# Recognition of a CoA-binding domain by a helical minibinder

A site that mixes oily, polar and charged groups poses a chemical problem: a binder must cover hydrocarbon without leaving polar atoms stripped of water and unpaired. The target here, a CoA-binding domain-containing protein from unclassified Actinomycetota, presented such a surface to a 71-residue minibinder.

Target sequence: MTSERERFWEADSYAVVGRQTSRKAYPRITYGALKDLGKTVYAVDPDGGTVEDDAAYADFAALPGPVDAAVLELPREETAAWVARAADAGVRRIWIHQMTDTPEALAEAERRGLMVIAGHCAVMYVKPGFSGHAVHRGIWKLLGKY

Starting binder: HPSKEEKKRILLEVGAVLYPILMDYAYDQVRFFFGEGDDEETEAALEAYMNEMRNEFREFMEILLARIEAQ

Structure prediction before any mutation:
Amino acid sequence: MTSERERFWEADSYAVVGRQTSRKAYPRITYGALKDLGKTVYAVDPDGGTVEDDAAYADFAALPGPVDAAVLELPREETAAWVARAADAGVRRIWIHQMTDTPEALAEAERRGLMVIAGHCAVMYVKPGFSGHAVHRGIWKLLGKY
Amino acid sequence: HPSKEEKKRILLEVGAVLYPILMDYAYDQVRFFFGEGDDEETEAALEAYMNEMRNEFREFMEILLARIEAQ
């Protein structure tokens, strides 16, 4: 049975929101994984710049077109503001990375009527191959938390 | 055809390789999302998350060892 968390990744287009400042940055990893899966994906990075040789966009307003969903991979204190920005841009489905699903962010998502996946790591679902994410995935599958 | 004892030894050796990989991953995740600060709340959240990950790894290993023993 495919969970709602797994079905999230069946959309055609995504915005990945977060800072792409190091090669270990979660937004960079998620962006690259979605690109490798053949998705339409845009990086929304408050700091701008590039990601995987592609342009990054400072906010949703700068995107070339709409996206089906957004993946929020931001520090805890910034998450609620970006939930609001995603909703303002017309995004109705969001993934809030585990540890960053603060009461404030969840309340904002509820107020805006968004479909929310929380408490889980996006990279665990989209990135194949051996990594710390894969080890954690195996543990969570065995423990029934995936 | 490895014996139960050989399977357990191999599993423990694999676990010894996986554990530091998991811990490094967990630490990086906390620092990226929770913050680089050293204030009391941040350090407590780091400690709590790292302990939770250790407990999950322990439970994972215990389940697998028990499955080998039950063969």

All structures and effects on binding were computed, and none was tested by experiment. Each step mutated the current lead, the best binder so far; the contact partners named belong to the target.

## Step 1: Methionine in place of Phe32

Phe32, on the binder's first helix, lay against target Ala25, Tyr26 and Pro27. The mutant ranked worse. Methionine kept Tyr26 and reached Arg23 but left the others, suggesting that a flat ring fitted better than a flexible chain.

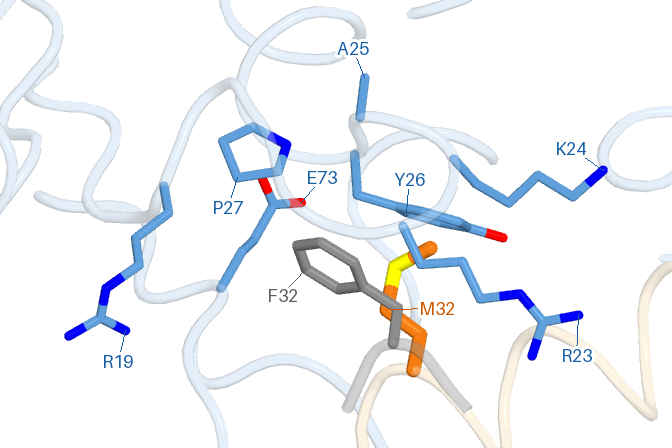
Methionine (orange) in place of Phe32 (gray), with target residues including Tyr26 and Pro27 in blue. The close-ups each come from a single predicted structure, whose polar contacts are dashed; the text counts only contacts that most of the models share.

## Step 2: Leucine in place of Gln29, serine in place of Tyr49

Gln29 hydrogen-bonded to target His97, while Tyr49, on the second helix, touched Met99. Predicted binding was greatly reduced. No reliable complex emerged, so the loss of either interaction remained only a possible cause.

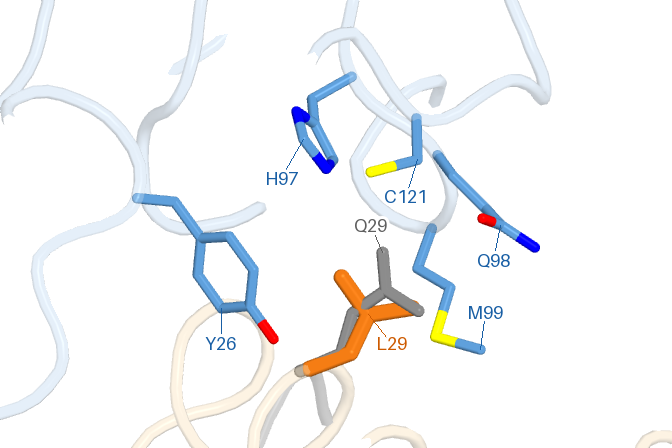
Leucine in place of Gln29, near target Tyr26 and His97.

## Step 3: Lysine in place of Leu18, tyrosine in place of Arg67

Leu18 rested on target Phe130 and Val135; Arg67 only grazed Leu142. The pair ranked far worse, and its placement was uncertain. A charge facing hydrophobic side chains may have been costly.

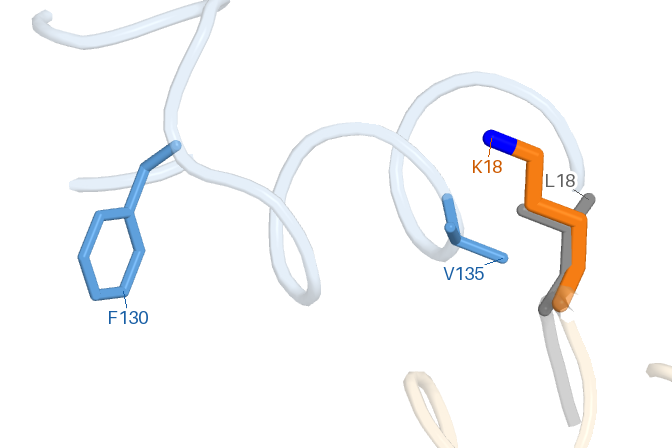
Lysine in place of Leu18, near target Phe130 and Val135.

## Step 4: Tyrosine in place of Phe57

Phe57, on the second helix, scarcely reached target Ile139. The mutation was predicted to be about neutral and was not kept. Tyrosine made the same marginal contact, its hydroxyl apparently adding little.

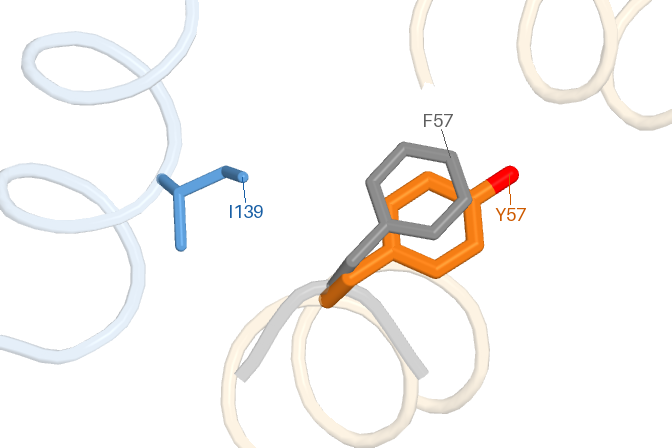
Tyrosine in place of Phe57, near target Ile139.

## Step 5: Asparagine in place of Gln29, histidine in place of Phe60

Gln29 bonded to target His97, and Phe60 covered Ile139 and Leu142. This variant was predicted to bind far worse, with no dependable arrangement of the chains. Either a shorter amide or a polar ring against hydrocarbon could have been responsible.

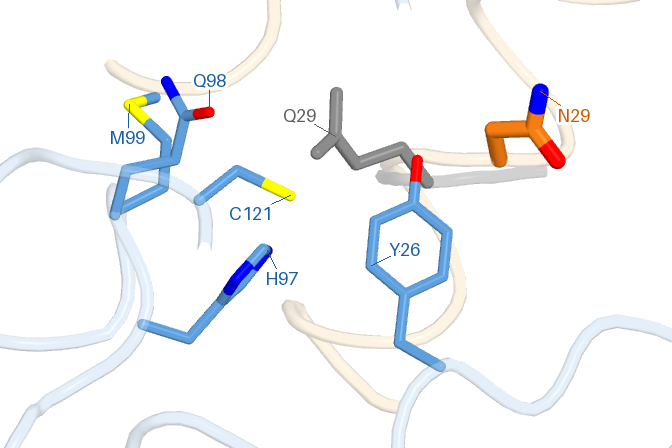
Asparagine in place of Gln29, near target His97 and Gln98.

## Step 6: Isoleucine in place of Phe33

Late in the first helix, Phe33 touched target Tyr26, Glu73, Leu74, His97, Met99 and Thr100, and its backbone bonded to that of Arg76. The mutant ranked better and became the current lead.

Isoleucine sat against Arg76 and the stretch from His97 to Thr100, without the backbone bond. Binder Phe32 gained Glu73 and His97, and binder Gln29 gained a hydrogen bond to Tyr26 while losing contact with Gln98 and Met99. The smaller side chain probably let its neighbors settle more favorably.

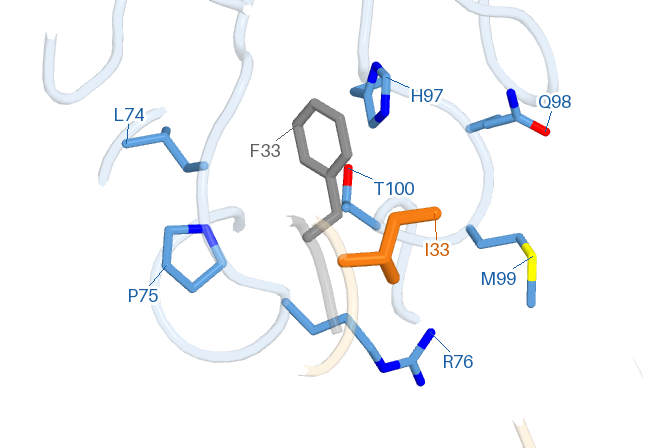
Isoleucine in place of Phe33, near target Arg76, Met99 and Thr100.

## Step 7: Glutamate in place of both Gln29 and Phe32

Gln29 bonded to target Tyr26 and His97; Phe32 contacted Lys24, Tyr26, Pro27, Glu73 and His97. The variant heavily underperformed in silico. Glu29 formed a salt bridge with Lys24, and Glu32 with Arg23, but both lost His97. The ion pairs apparently could not repay the lost ring packing and hydrogen bond.

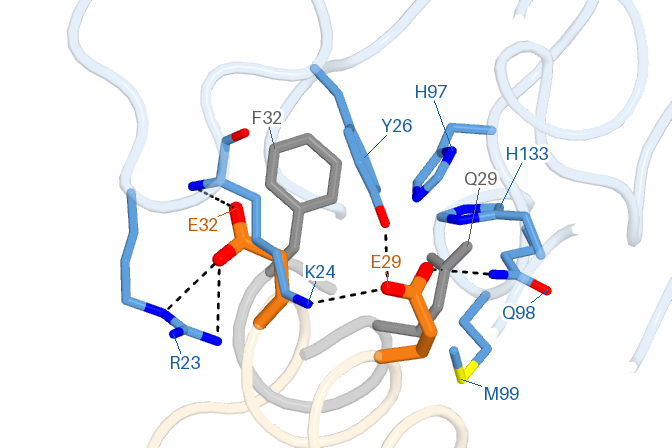
Glutamates in place of Gln29 and Phe32, near target Arg23, Lys24 and Tyr26.

## Step 8: Tyrosine in place of Glu36, methionine in place of Phe60

Glu36, in the binder's loop, paired with target Arg23, while Phe60 covered Ile139 and Leu142. Predicted binding was reduced. Tyrosine hydrogen-bonded to Lys24 and methionine retained both hydrophobic partners, so the missing salt bridge was a plausible, unisolated cause.

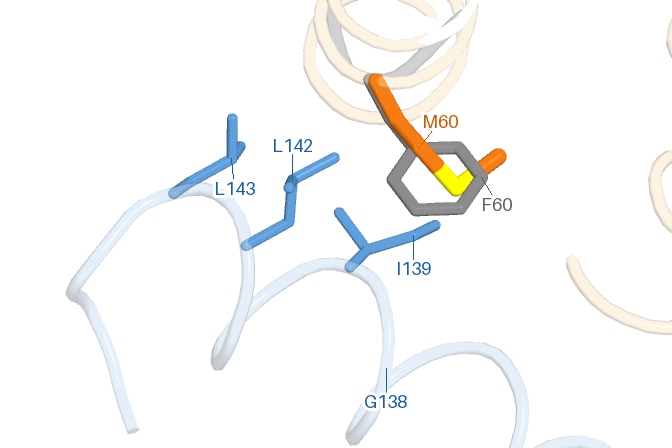
Methionine in place of Phe60, near target Ile139 and Leu142.

## Step 9: Glutamine in place of Asp28, tyrosine in place of Glu36

Asp28 and Glu36 formed salt bridges with target Lys24 and Arg23, respectively. The double mutant ranked far worse. Neither replacement held a lasting contact, suggesting that this basic loop favored acidic partners.

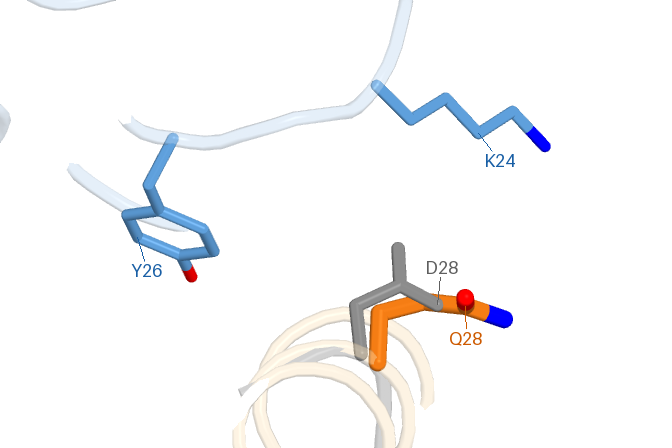
Glutamine in place of Asp28, near target Lys24 and Tyr26.

## Step 10: Valine in place of Leu22

Leu22, on the first helix, met target Val135, His136 and Ile139. The mutation was predicted to be deleterious. Valine, probably too short, lost Ile139, and new salt bridges elsewhere did not compensate.

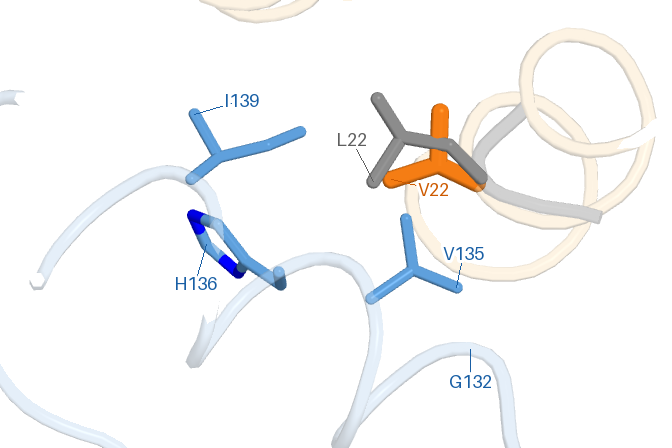
Valine in place of Leu22, near target Val135, His136 and Ile139.

## Step 11: Methionine in place of Glu56

From the second helix, Glu56 hydrogen-bonded to target Trp140, paired with Lys145 and touched Leu143. The mutant was predicted to bind far worse and could not be placed reliably. A thioether presumably could not replace the carboxylate's polar interactions.

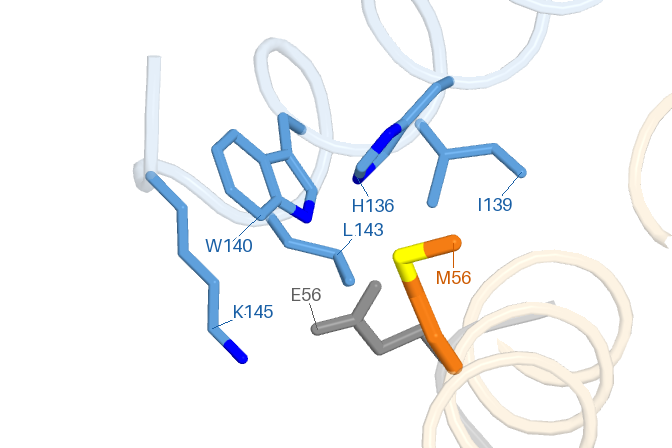
Methionine in place of Glu56, near target Trp140 and Lys145.

## Step 12: Leucine in place of Ile21

Ile21, on the first helix, leaned on target Phe130. Its isomer underperformed in silico. Leucine kept Phe130 and added Val135, so the contacts did not explain the result.

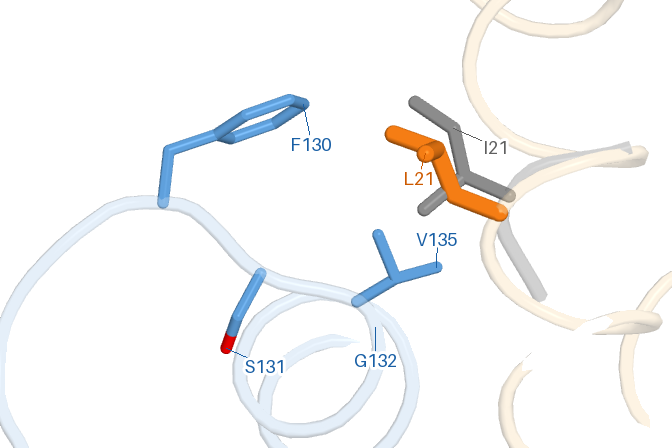
Leucine in place of Ile21, near target Phe130 and Val135.

## Step 13: Valine in place of Ile33, tryptophan in place of Phe34

Ile33 contacted target Arg76 and His97 through Thr100; Phe34 touched Arg76 and Met99. Predicted binding was improved, and both mutations passed into the current lead.

Valine kept Arg76, Met99 and Thr100, tryptophan lay against Arg76, and binder Gln29 gained a hydrogen bond to Gln98. A broad indole may suit arginine's flat cation, and valine may have eased crowding, but their contributions were not separated.

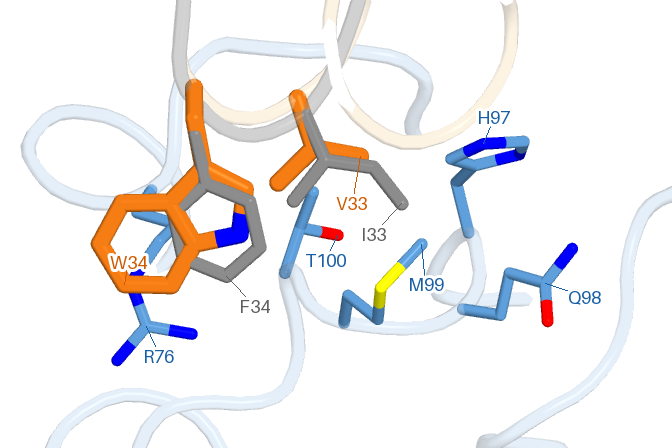
Valine in place of Ile33 and tryptophan in place of Phe34, near target Arg76 and Met99.

## Step 14: Alanine in place of Val33, glutamine in place of Glu56

Val33 met target Arg76, Met99 and Thr100; Glu56 bonded to His136 and Trp140 and paired with Lys145. Together the mutations ranked worse. Alanine kept Met99 and made a backbone bond to Arg76 but lost Thr100, while glutamine preserved the hydrogen bonds without the salt bridge. Lost bulk, lost charge or both may have mattered.

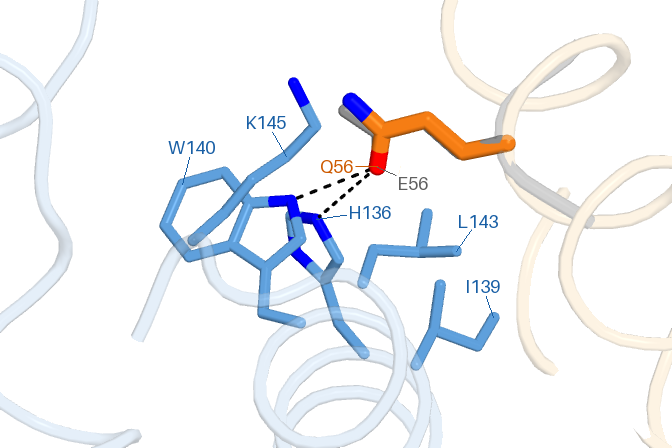
Glutamine in place of Glu56, near target His136, Trp140 and Lys145.

## Step 15: Isoleucine in place of Val30, valine in place of Glu36

Val30 brushed target Met99, and Glu36 bridged Arg23 and Lys24. Predicted binding fell sharply. Isoleucine met Met99 more fully, but valine found no stable partner, again pointing to the loop's acid as valuable.

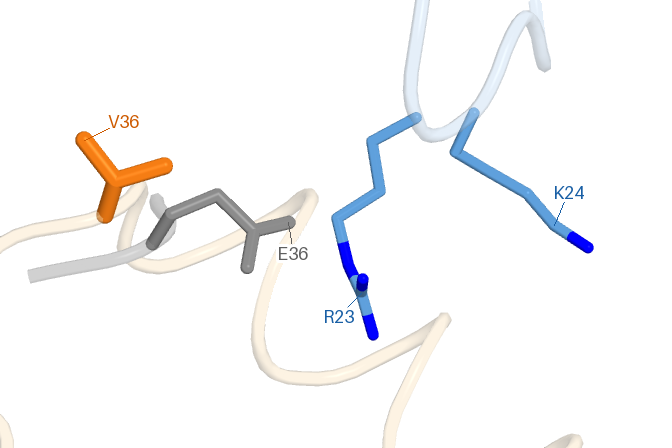
Valine in place of Glu36, near target Arg23 and Lys24.

## Step 16: Methionine in place of Phe32, valine in place of Ile63

Phe32 lay among target Lys24, Tyr26, Pro27, Glu73 and His97; Ile63 touched Leu142. The pair was predicted to be strongly deleterious. Valine retained Leu142, but methionine held only Lys24 and Tyr26, and binder Gln29 lost its His97 bond. Removing the ring seemed the likelier cause.

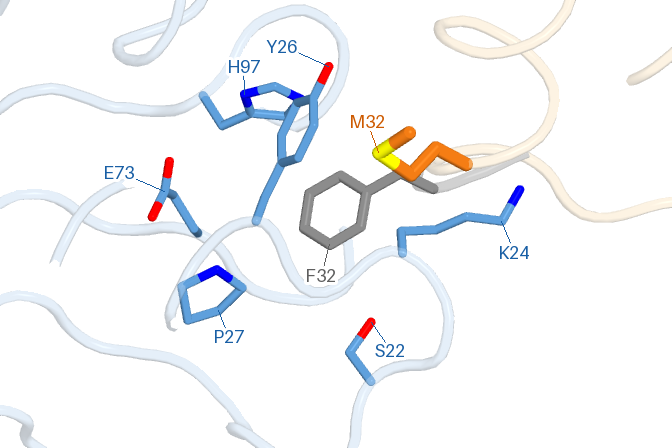
Methionine in place of Phe32, near target Tyr26, Glu73 and His97.

## Step 17: Histidine in place of Phe32, glutamate in place of Trp34

Phe32 occupied the same niche, and Trp34 flanked target Arg76. This variant ranked far worse. Histidine kept only Lys24 and Tyr26. Glutamate touched Pro75 and bonded to the Arg76 backbone but approached Glu77, so repulsion may have compounded the lost packing.

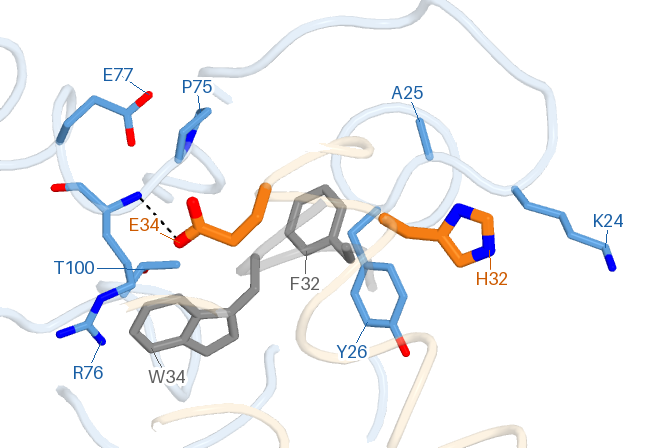
Histidine in place of Phe32 and glutamate in place of Trp34, near target Tyr26, Arg76 and Glu77.

## Step 18: Leucine in place of Phe32, isoleucine in place of Glu59

Phe32 filled the niche beside target Tyr26, while Glu59 rested on Leu143. The design underperformed by a wide margin in silico. Isoleucine kept Leu143, but leucine lost Pro27, Glu73 and His97, and the binder's salt bridges to Lys24 disappeared. Hydrophobicity alone seemed insufficient at position 32.

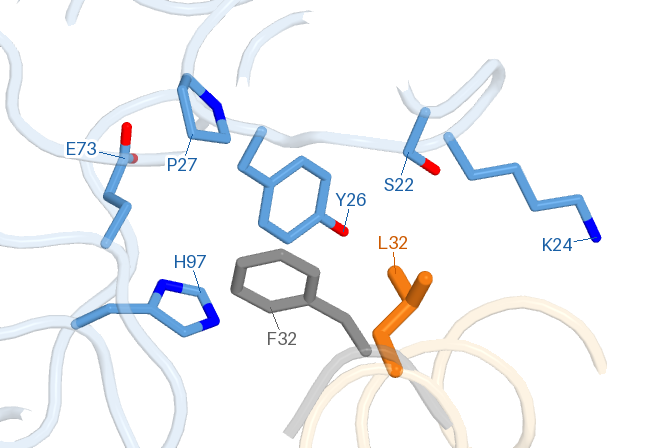
Leucine in place of Phe32, near target Lys24, Tyr26 and Pro27.

## Step 19: Lysine in place of Trp34, glycine in place of Phe60

Trp34 adjoined target Arg76, and Phe60 covered Ile139 and Leu142. The mutant was predicted to bind worse. Lysine merely skimmed Glu77, glycine hardly reached Leu142 and Leu143, and binder Leu22 lost Ile139. Reduced packing at either site could account for this.

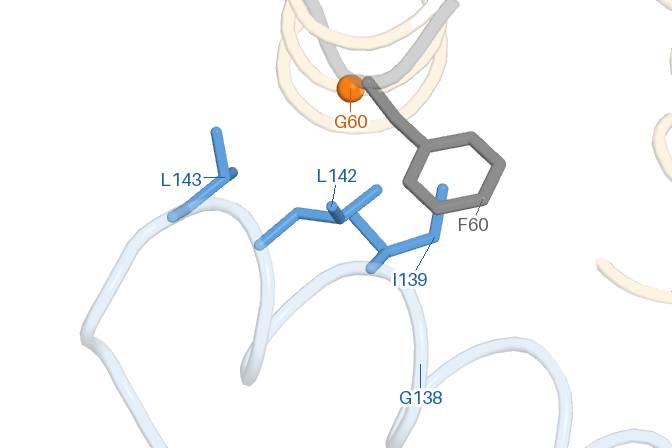
Glycine in place of Phe60, near target Ile139 and Leu142.

## What the target wants from a binder

The best design came from step 13, with valine in place of the original Phe33 and tryptophan in place of Phe34. It ranked far better than the start, and its interface was modeled with confidence.

Final binder: HPSKEEKKRILLEVGAVLYPILMDYAYDQVRFVWGEGDDEETEAALEAYMNEMRNEFREFMEILLARIEAQ

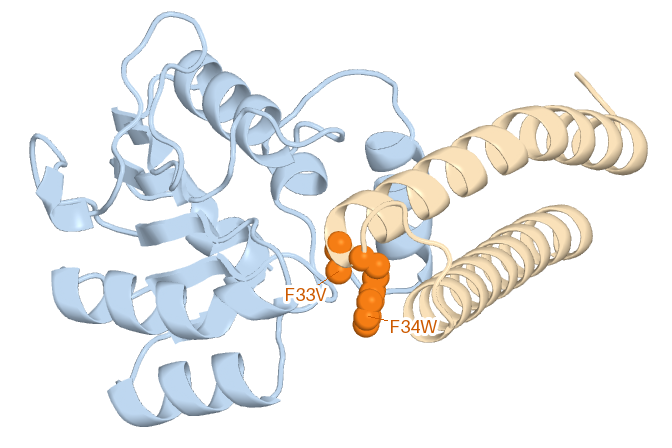
The final complex, with the target pale blue, the binder pale orange and the side chains changed from the start as orange spheres.

On the binder's first helix, the predictions favored phenylalanine at 32, a compact branched residue at 33, a large aromatic at 34, and glutamine at 29 to bond with target Tyr26, His97 and Gln98. They also favored acids at 28 and 36, facing target Lys24 and Arg23, and glutamate at 56, facing Trp140 and Lys145. Binder Leu18, Ile21, Leu22 and Phe60 supplied the preferred hydrophobic cover for the target surface from Phe130 to Leu142.

The predictions disfavored removing those acids, replacing Phe32, shortening Leu22 or putting polar groups against the hydrophobic patch. Single mutations supported the preferences at 21, 22, 32, 33 and 56; the others rested on paired mutations and were less certain.